Editing a nanobody against a Bacteroidota mRNA interferase

A tryptophan on one of the target's strands is the most distinctive residue of this site, a broad aromatic ring among aliphatic, polar and charged neighbors. The target is an mRNA interferase from Bacteroidota, and the binder is a nanobody. All structures and binding outcomes here come from computation, and none is measured.

Target sequence: MVKQYDVYWVDLNPTIGAEMQKIRPCVIVSPKELNIHLDTVIIIPITSAIHGYPYRVGCQLMDRDGEIATDQIRTIDKRRLKSRIATLTTDEIAKLQDILHQMFCE

Starting nanobody: QVQLVESGGGLVQAGGSLRLSCTASGRTSGIDAMAWFRQAPGKEREFLATVDVESDSTYYMDSVKGRFTISRDKGKNTVYLQMDSLKPEDTAVYYCTAGIEDDFIFDYWGQGTQVTVSS

The two are predicted to dock like this:
Amino acid sequence: MVKQYDVYWVDLNPTIGAEMQKIRPCVIVSPKELNIHLDTVIIIPITSAIHGYPYRVGCQLMDRDGEIATDQIRTIDKRRLKSRIATLTTDEIAKLQDILHQMFCE
Amino acid sequence: QVQLVESGGGLVQAGGSLRLSCTASGRTSGIDAMAWFRQAPGKEREFLATVDVESDSTYYMDSVKGRFTISRDKGKNTVYLQMDSLKPEDTAVYYCTAGIEDDFIFDYWGQGTQVTVSS
Repeated sequence: MVKQYDVYWVDLNPTIGAEMQKIRPCVIVSPKELNIHLDTVIIIPITSAIHGYPYRVGCQLMDRDGEIATDQIRTIDKRRLKSRIATLTTDEIAKLQDILHQMFCE
Repeated sequence: QVQLVESGGGLVQAGGSLRLSCTASGRTSGIDAMAWFRQAPGKEREFLATVDVESDSTYYMDSVKGRFTISRDKGKNTVYLQMDSLKPEDTAVYYCTAGIEDDFIFDYWGQGTQVTVSS
């Protein structure tokens, strides 16, 4: 059901009910094998506030320019996932994979 | 602060149409985007459509594309959702939302308006 490189609305609030308004898009980066078996997923938030910081990856979301904030990578419970928005393009996935490799393997 | 007030919900027969309105008040000059979400009983809130305040460009989820139209009245700080060809699965509470300083984050939410589509 939850697929790698799909973008979801995610409730990132630490408190329940009081801050429902802080729902933001996040891309799923955990692989299929983990997504099927675990109650958690690994996500990276996406913002329209383009700063061009190192290791951030440009994308398109809802026909707007976005920035995948790779420095904000985290694990969340699947219950924080709301609805799916989109899937990253092949080019966006390739750029993201390259950047994640640079961050963690070089 | 921004306050959002929805109106136009109600009971409608399948195949019918309904138009929702949402008026923003308060400190509205910073609003970057407005959007509609809905929540059916027992389901998660579902994003439907958004309109960018500066360009008036729109985006729709596939589930409503071609049936729903989001639009805006610039002079009134009002966003609309025209809903055509309604189906029973469109039954939900519909929420108007507004985002400040980020097109992807909707910080302000209305209380919602009920739409019920009967078969």

Residues are numbered sequentially along each chain, not by an antibody scheme. That tryptophan is target W9, and in the starting model it meets the binder's framework residues F37 and F47, as well as F106 in CDR3. CDR2 faces target M62, D63 and R64. Each step edits the running best, initially the starting nanobody, and is compared with it.

Step 1. Y59N, in CDR2, sends computed binding sharply down. The tyrosine rests against M62 and D63 in a target loop, whereas the asparagine variant cannot be placed reliably. A small polar amide probably cannot replace the ring as a cover for methionine. The starting design stays.

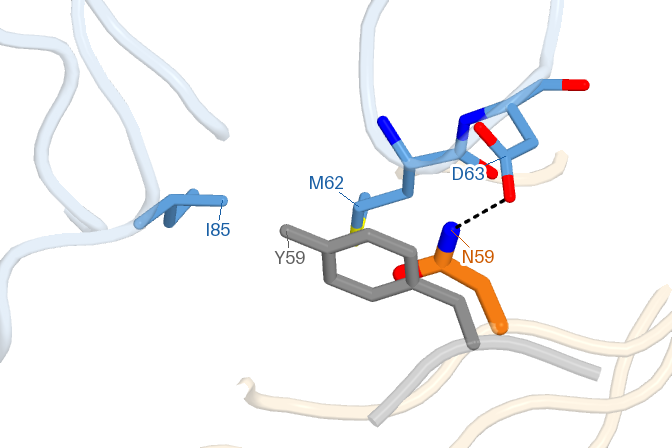
Y59N near target M62, D63 and I85, with the old side chain gray, the new one orange and target residues blue. These views use one predicted model apiece and draw its polar contacts as dashes; a bond that most other predictions lack is treated as absent in the text.

Step 2. S57R, also in CDR2, leaves predicted binding about level. The serine donates or accepts a hydrogen bond with target R64, while the arginine lies against D63 instead. Despite their opposite charges, no salt bridge appears. One modest contact seems to replace another, and the edit is not kept.

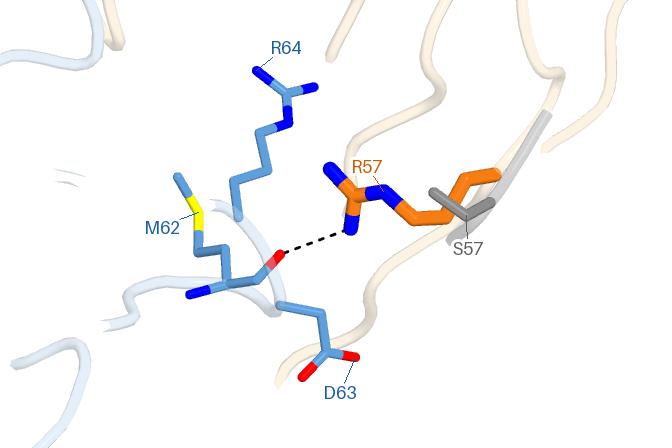
S57R with target M62, D63 and R64.

Step 3. F104V, in CDR3, makes a far poorer predicted binder. The phenylalanine nestles among target P25, I46, T47, S48, L61, M62, R64 and G66. With valine, no dependable binding geometry emerges. Valine is still hydrophobic, but is probably too short to fill this pocket.

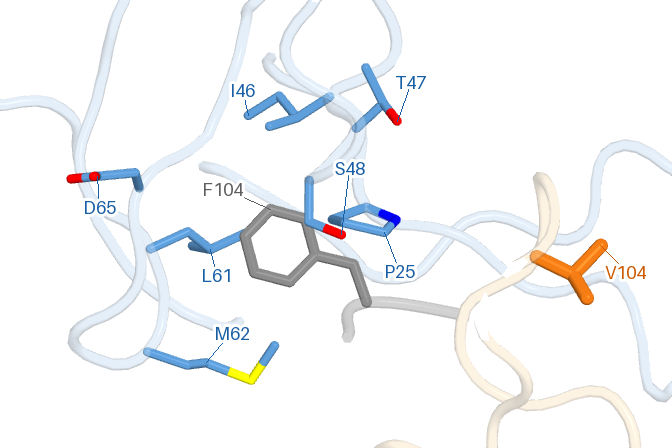
F104V laid onto the earlier design's pose, with target P25, I46, T47, S48, L61, M62 and D65.

Step 4. D102W, in CDR3, barely moves computed binding. The aspartate hydrogen-bonds to target T47 and S48. Tryptophan bonds to S48 through its own backbone and leans on M62 and R64. Next door, binder D103 takes over hydrogen bonding to T47 but loses its salt bridge with R64. The loop appears to redistribute its contacts without net gain, and D102 stays.

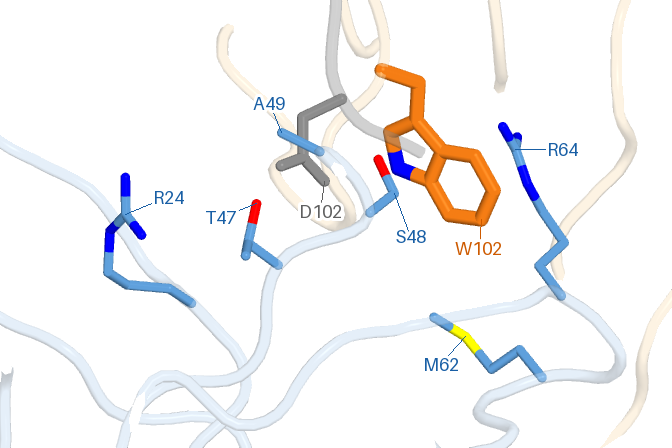
D102W with target R24, T47, S48, A49, M62 and R64.

Step 5. S57Y is computed to be unfavorable. The hydrogen bond to target R64 gives way to contact with D63, and binder D52 no longer lies against R64. Arginine gave up the same hydrogen bond at no evident cost, so the rigid ring's effect on its neighbors is the likelier trouble. Serine is retained.

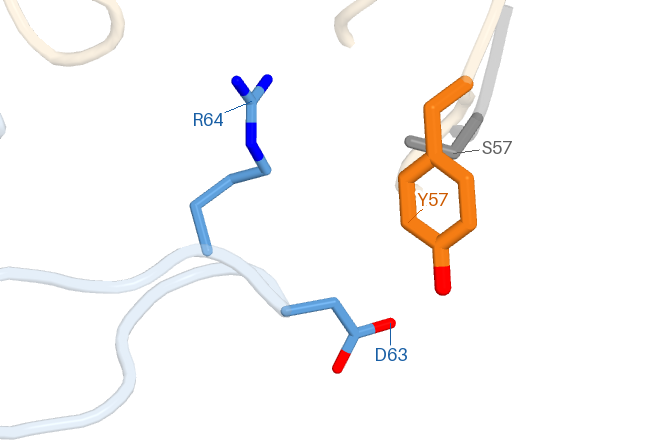
S57Y with target D63 and R64.

Step 6. With S55G+Y59N+D102T+I105D, the nanobody is predicted to bind much more weakly. Beforehand, S55 in CDR2 has no lasting partner, Y59 covers target M62 and D63, D102 bonds to T47 and S48, and I105 in CDR3 touches R24. Afterward, the arrangement of the complex is uncertain. Y59N alone caused a similar drop, so this says little about the other edits.

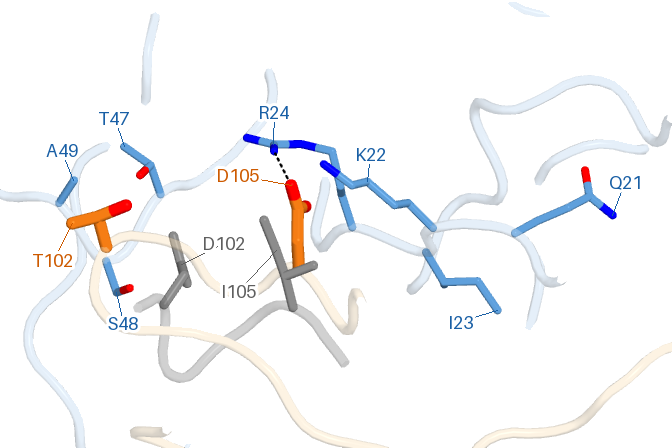
D102T and I105D with target Q21 through R24, T47, S48 and A49.

Step 7. F104N is computed to be strongly unfavorable. Again the ring leaves the pocket around target P25, I46 and L61, and the model finds no convincing fit. Asparagine is both smaller and polar. Taken with valine, it suggests that this position needs a large nonpolar surface.

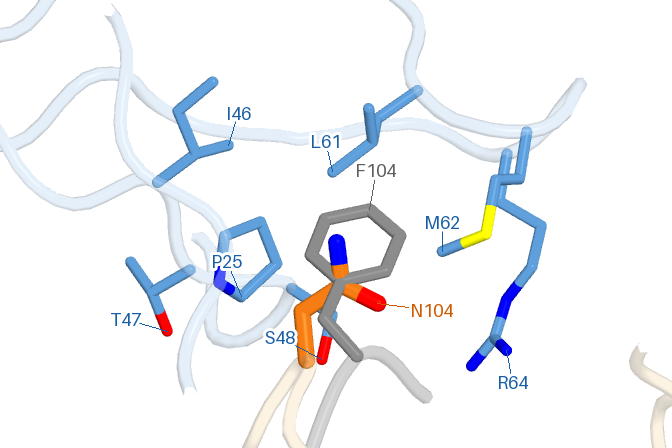
F104N with target P25, I46, T47, S48, L61, M62 and R64.

Step 8. D107G, in CDR3, gives a better predicted binder. The aspartate only grazes target Q21, and glycine only grazes M20, Q21 and K22. The gains lie nearby: binder F106 forms a backbone-to-backbone hydrogen bond with target I23, and framework W109 bonds to the backbone of Q21. Glycine's flexibility may let the loop settle against the target strand. This becomes the running best.

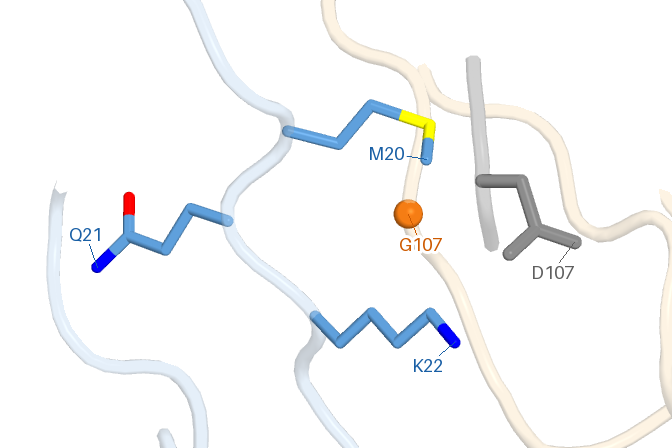
D107G with target M20, Q21 and K22.

Step 9. After F106N, in CDR3, computed binding falls steeply. The phenylalanine lies against target W9 while its backbone pairs with I23; the variant has no trustworthy placement. Asparagine could in principle make the same backbone bond, so the likely loss is the hydrophobic contact with W9.

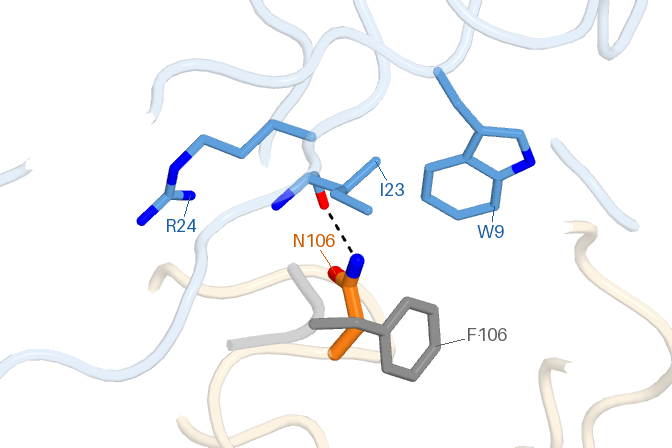
F106N with target W9, I23 and R24.

Step 10. With D52Y, in CDR2, the design is predicted to bind more tightly. The aspartate formed a salt bridge with target R64 at the start, but hardly reaches it in the running best. Tyrosine lies along R64 and hydrogen-bonds to the backbone of M62. An aromatic ring suits arginine's flat end, and the added reach probably helps too. The edit joins D107G in the running best.

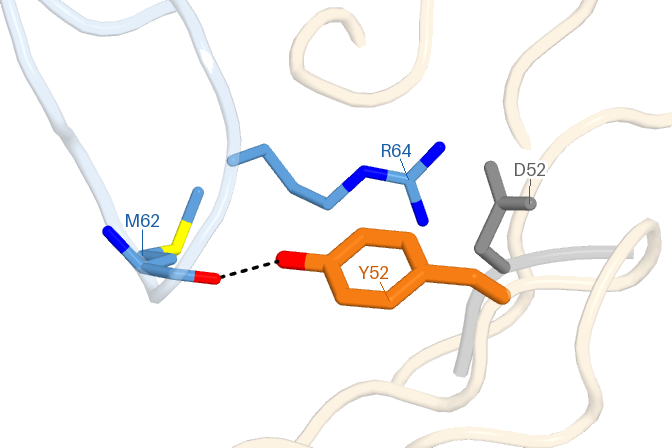
D52Y with target M62 and R64.

Step 11. D32Y+F104W+I105L+F106L is computed to be favorable. Position 32, in CDR1, stays clear of the target. W104 keeps the pocket contacts and also reaches target W9. L105 holds R24 but lets go of K22, and L106 keeps W9 and the backbone bond while adding side-chain contact with I23. Binder D102 gains a salt bridge with R24 as it withdraws from S48, and framework R45 loses a hydrogen bond to S83. Fuller hydrophobic packing is a plausible cause, though no single edit can be credited. All four are carried forward.

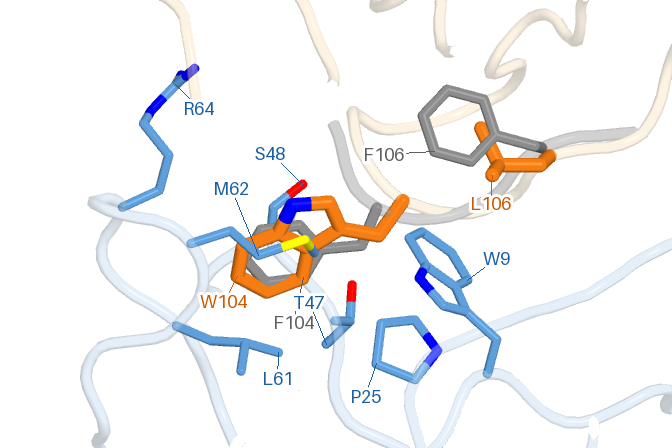
F104W and F106L with target W9, P25, T47, S48, L61, M62 and R64.

Step 12. D102T makes little difference to predicted binding. The salt bridge with target R24 and the hydrogen bond to T47 disappear, leaving threonine just brushing S48 and A49. Binder D103 also loses its hold on S48, and framework E44 its salt bridge with K82. The contacts do not explain why this costs so little. The running best is unchanged.

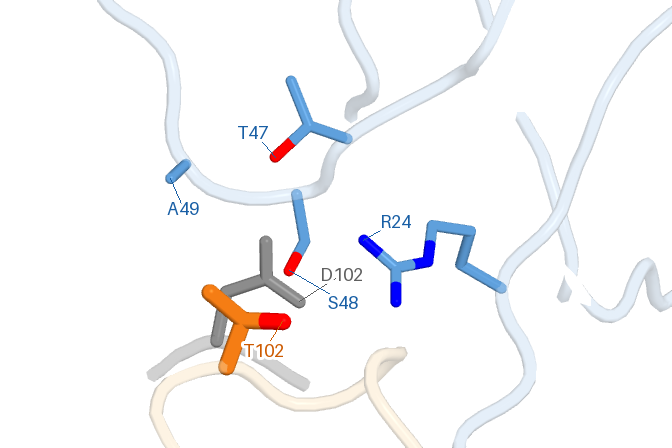
D102T with target R24, T47, S48 and A49.

Step 13. Y59I yields a much poorer predicted binder. The ring that covers target M62 and D63 is gone, and the complex cannot be modelled with confidence. Since isoleucine fares as badly as asparagine did, hydrophobicity alone seems insufficient; a broad, flat side chain is probably what counts.

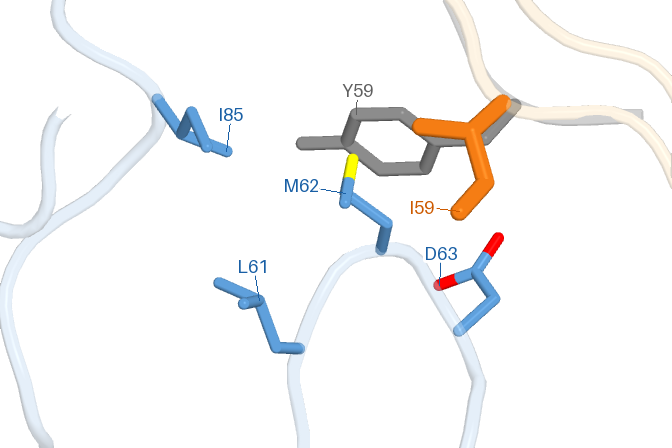
Y59I laid onto the earlier design's pose, with target L61, M62, D63 and I85.

Step 14. L105V is computed to be roughly neutral. Valine keeps leucine's contact with target R24 and adds K22. Binder E101 gains a salt bridge with K22 and W109 settles against Q21, while D103 loses some contact with S48. Beside these long, flexible target side chains, exact aliphatic shape seems to matter little. Leucine stays.

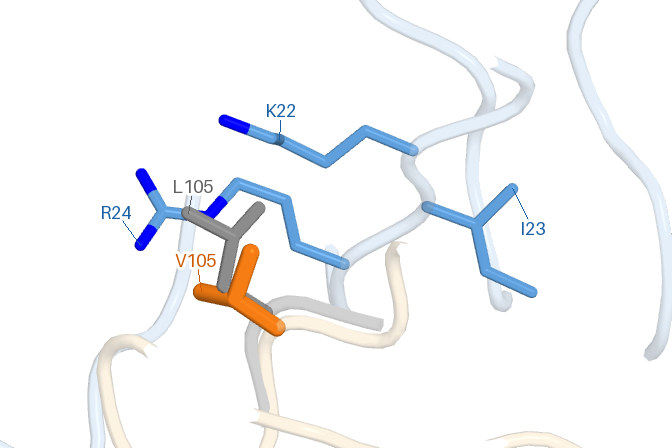
L105V with target K22, I23 and R24.

Step 15. For S55V+Y59I+W104F+L105Y, computed binding drops a long way. S55 has no regular contact to lose, but Y59 sits on target M62 and D63, W104 fills the pocket and L105 touches R24. The variant's position on the target is unresolved. Y59I could account for the whole drop, so this is no clean comparison of phenylalanine and tryptophan at 104.

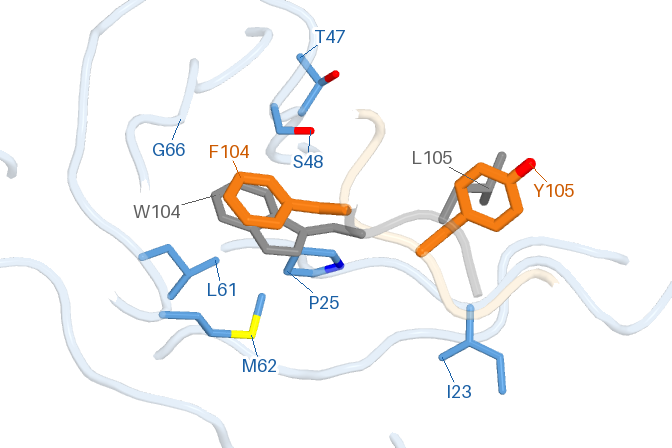
W104F and L105Y with target I23, P25, T47, S48, L61, M62 and G66.

Step 16. L106R is predicted to bind far more weakly. Leucine's contacts with target W9 and I23 vanish, along with the backbone bond, and framework F37 also parts from I23. The arginine ends up near the positive charge of target K22. Repulsion may add to the damage, but what it shares with asparagine is a polar group where a hydrophobic one sat.

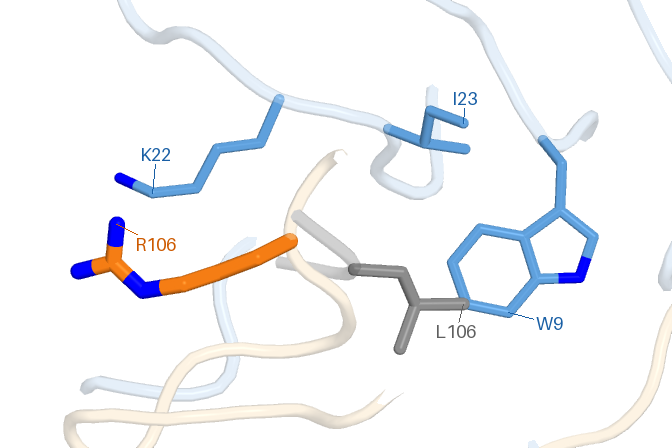
L106R with target W9, K22 and I23.

Step 17. S55Y+Y59W+L105F+Y108T is computed to be highly unfavorable. Position 55 remains out of contact, and W59 keeps target M62 and D63 while adding I85. F105 leaves R24 for W9, and CDR3 position 108 loses its faint touch on M20. Binder D102 gives up R24 and T47, D103 picks up the R24 salt bridge, and F37 loses I23. CDR3 may be shifting out of its fit, but the responsible edit is not isolated.

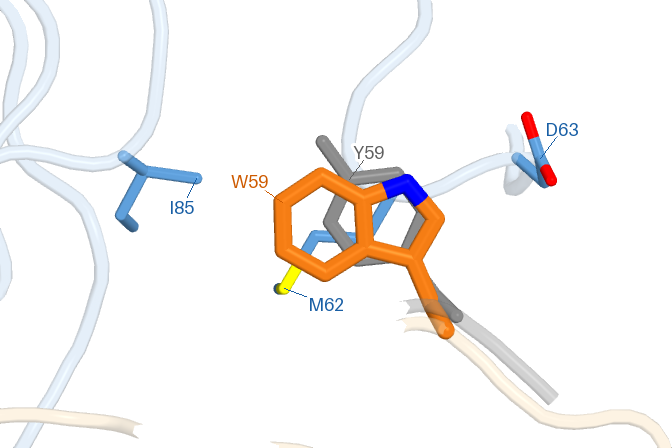
Y59W, one edit of this set, with target M62, D63 and I85.

Step 18. With S55N+Y59W+D103L+Y108F, computed binding holds about steady. N55 skims target R64, W59 again adds I85 to M62 and D63, and F108 drifts off M20. In CDR3, L103 retains the S48 contacts and replaces the R64 salt bridge with nonpolar contact. Tryptophan at 59 is therefore tolerated in this company, and is unlikely to explain the previous drop alone. None of the edits is kept.

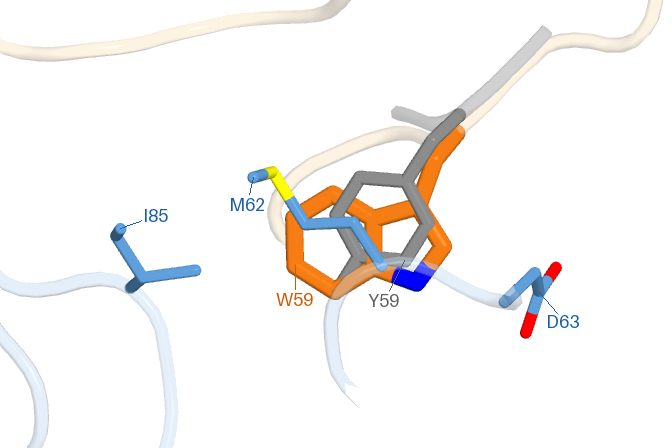
Y59W in this variant, with target M62, D63 and I85.

Step 19. L105D is neither a better nor a poorer predicted binder. Leucine's contact with target R24 is exchanged for a salt bridge with K22, while binder D102 and D103 add contacts with S48. An acid suits this basic patch, apparently just enough to offset the lost packing. The running best stands.

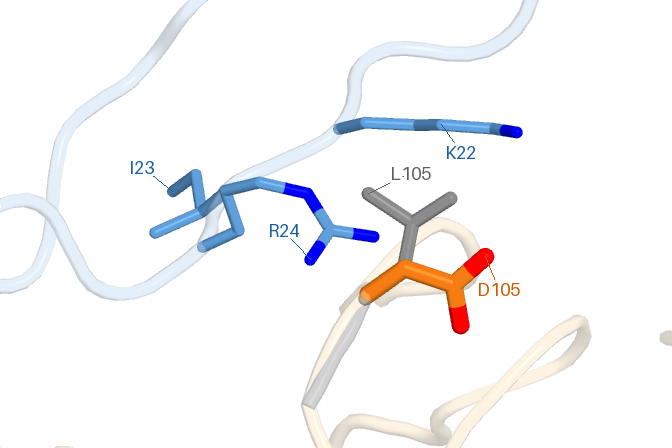
L105D with target K22, I23 and R24.

The best design overall comes from step 11 and carries D32Y+D52Y+F104W+I105L+F106L+D107G. It is a far better predicted binder than the start, and its interface is modelled with confidence.

Final nanobody: QVQLVESGGGLVQAGGSLRLSCTASGRTSGIYAMAWFRQAPGKEREFLATVYVESDSTYYMDSVKGRFTISRDKGKNTVYLQMDSLKPEDTAVYYCTAGIEDDWLLGYWGQGTQVTVSS

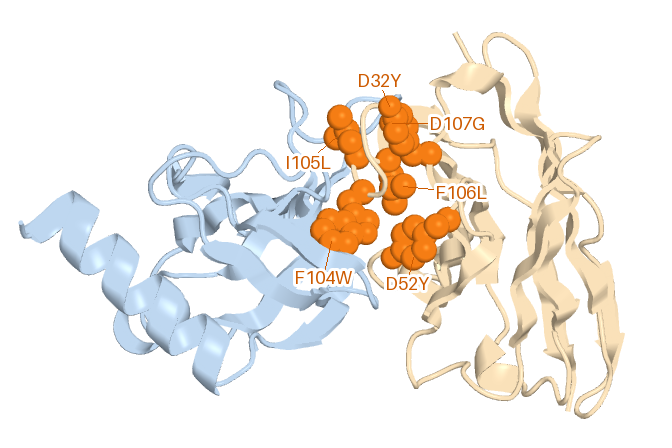
The final complex, with the target pale blue, the binder pale orange and side chains that differ from the start as orange spheres.

The predictions favor an interface carried by binder positions 59, 104 and 106. Position 104 wants a large aromatic, phenylalanine or tryptophan, in the pocket lined by target P25, I46, L61 and M62. Position 106 wants a hydrophobe, phenylalanine or leucine, against W9, with its backbone paired to I23. Position 59 wants an aromatic ring over M62 and D63. Tyrosine at 52, reaching M62 and R64, and glycine at 107 each raise computed binding. Framework F37 and F47 also cover W9, though they are untested.

Positions 102 and 105 accept varied chemistry, and changing their salt bridges brings little predicted gain or loss. The changes to avoid are small or polar residues at 104, polar or positively charged ones at 106, loss of the ring at 59, and tyrosine at 57.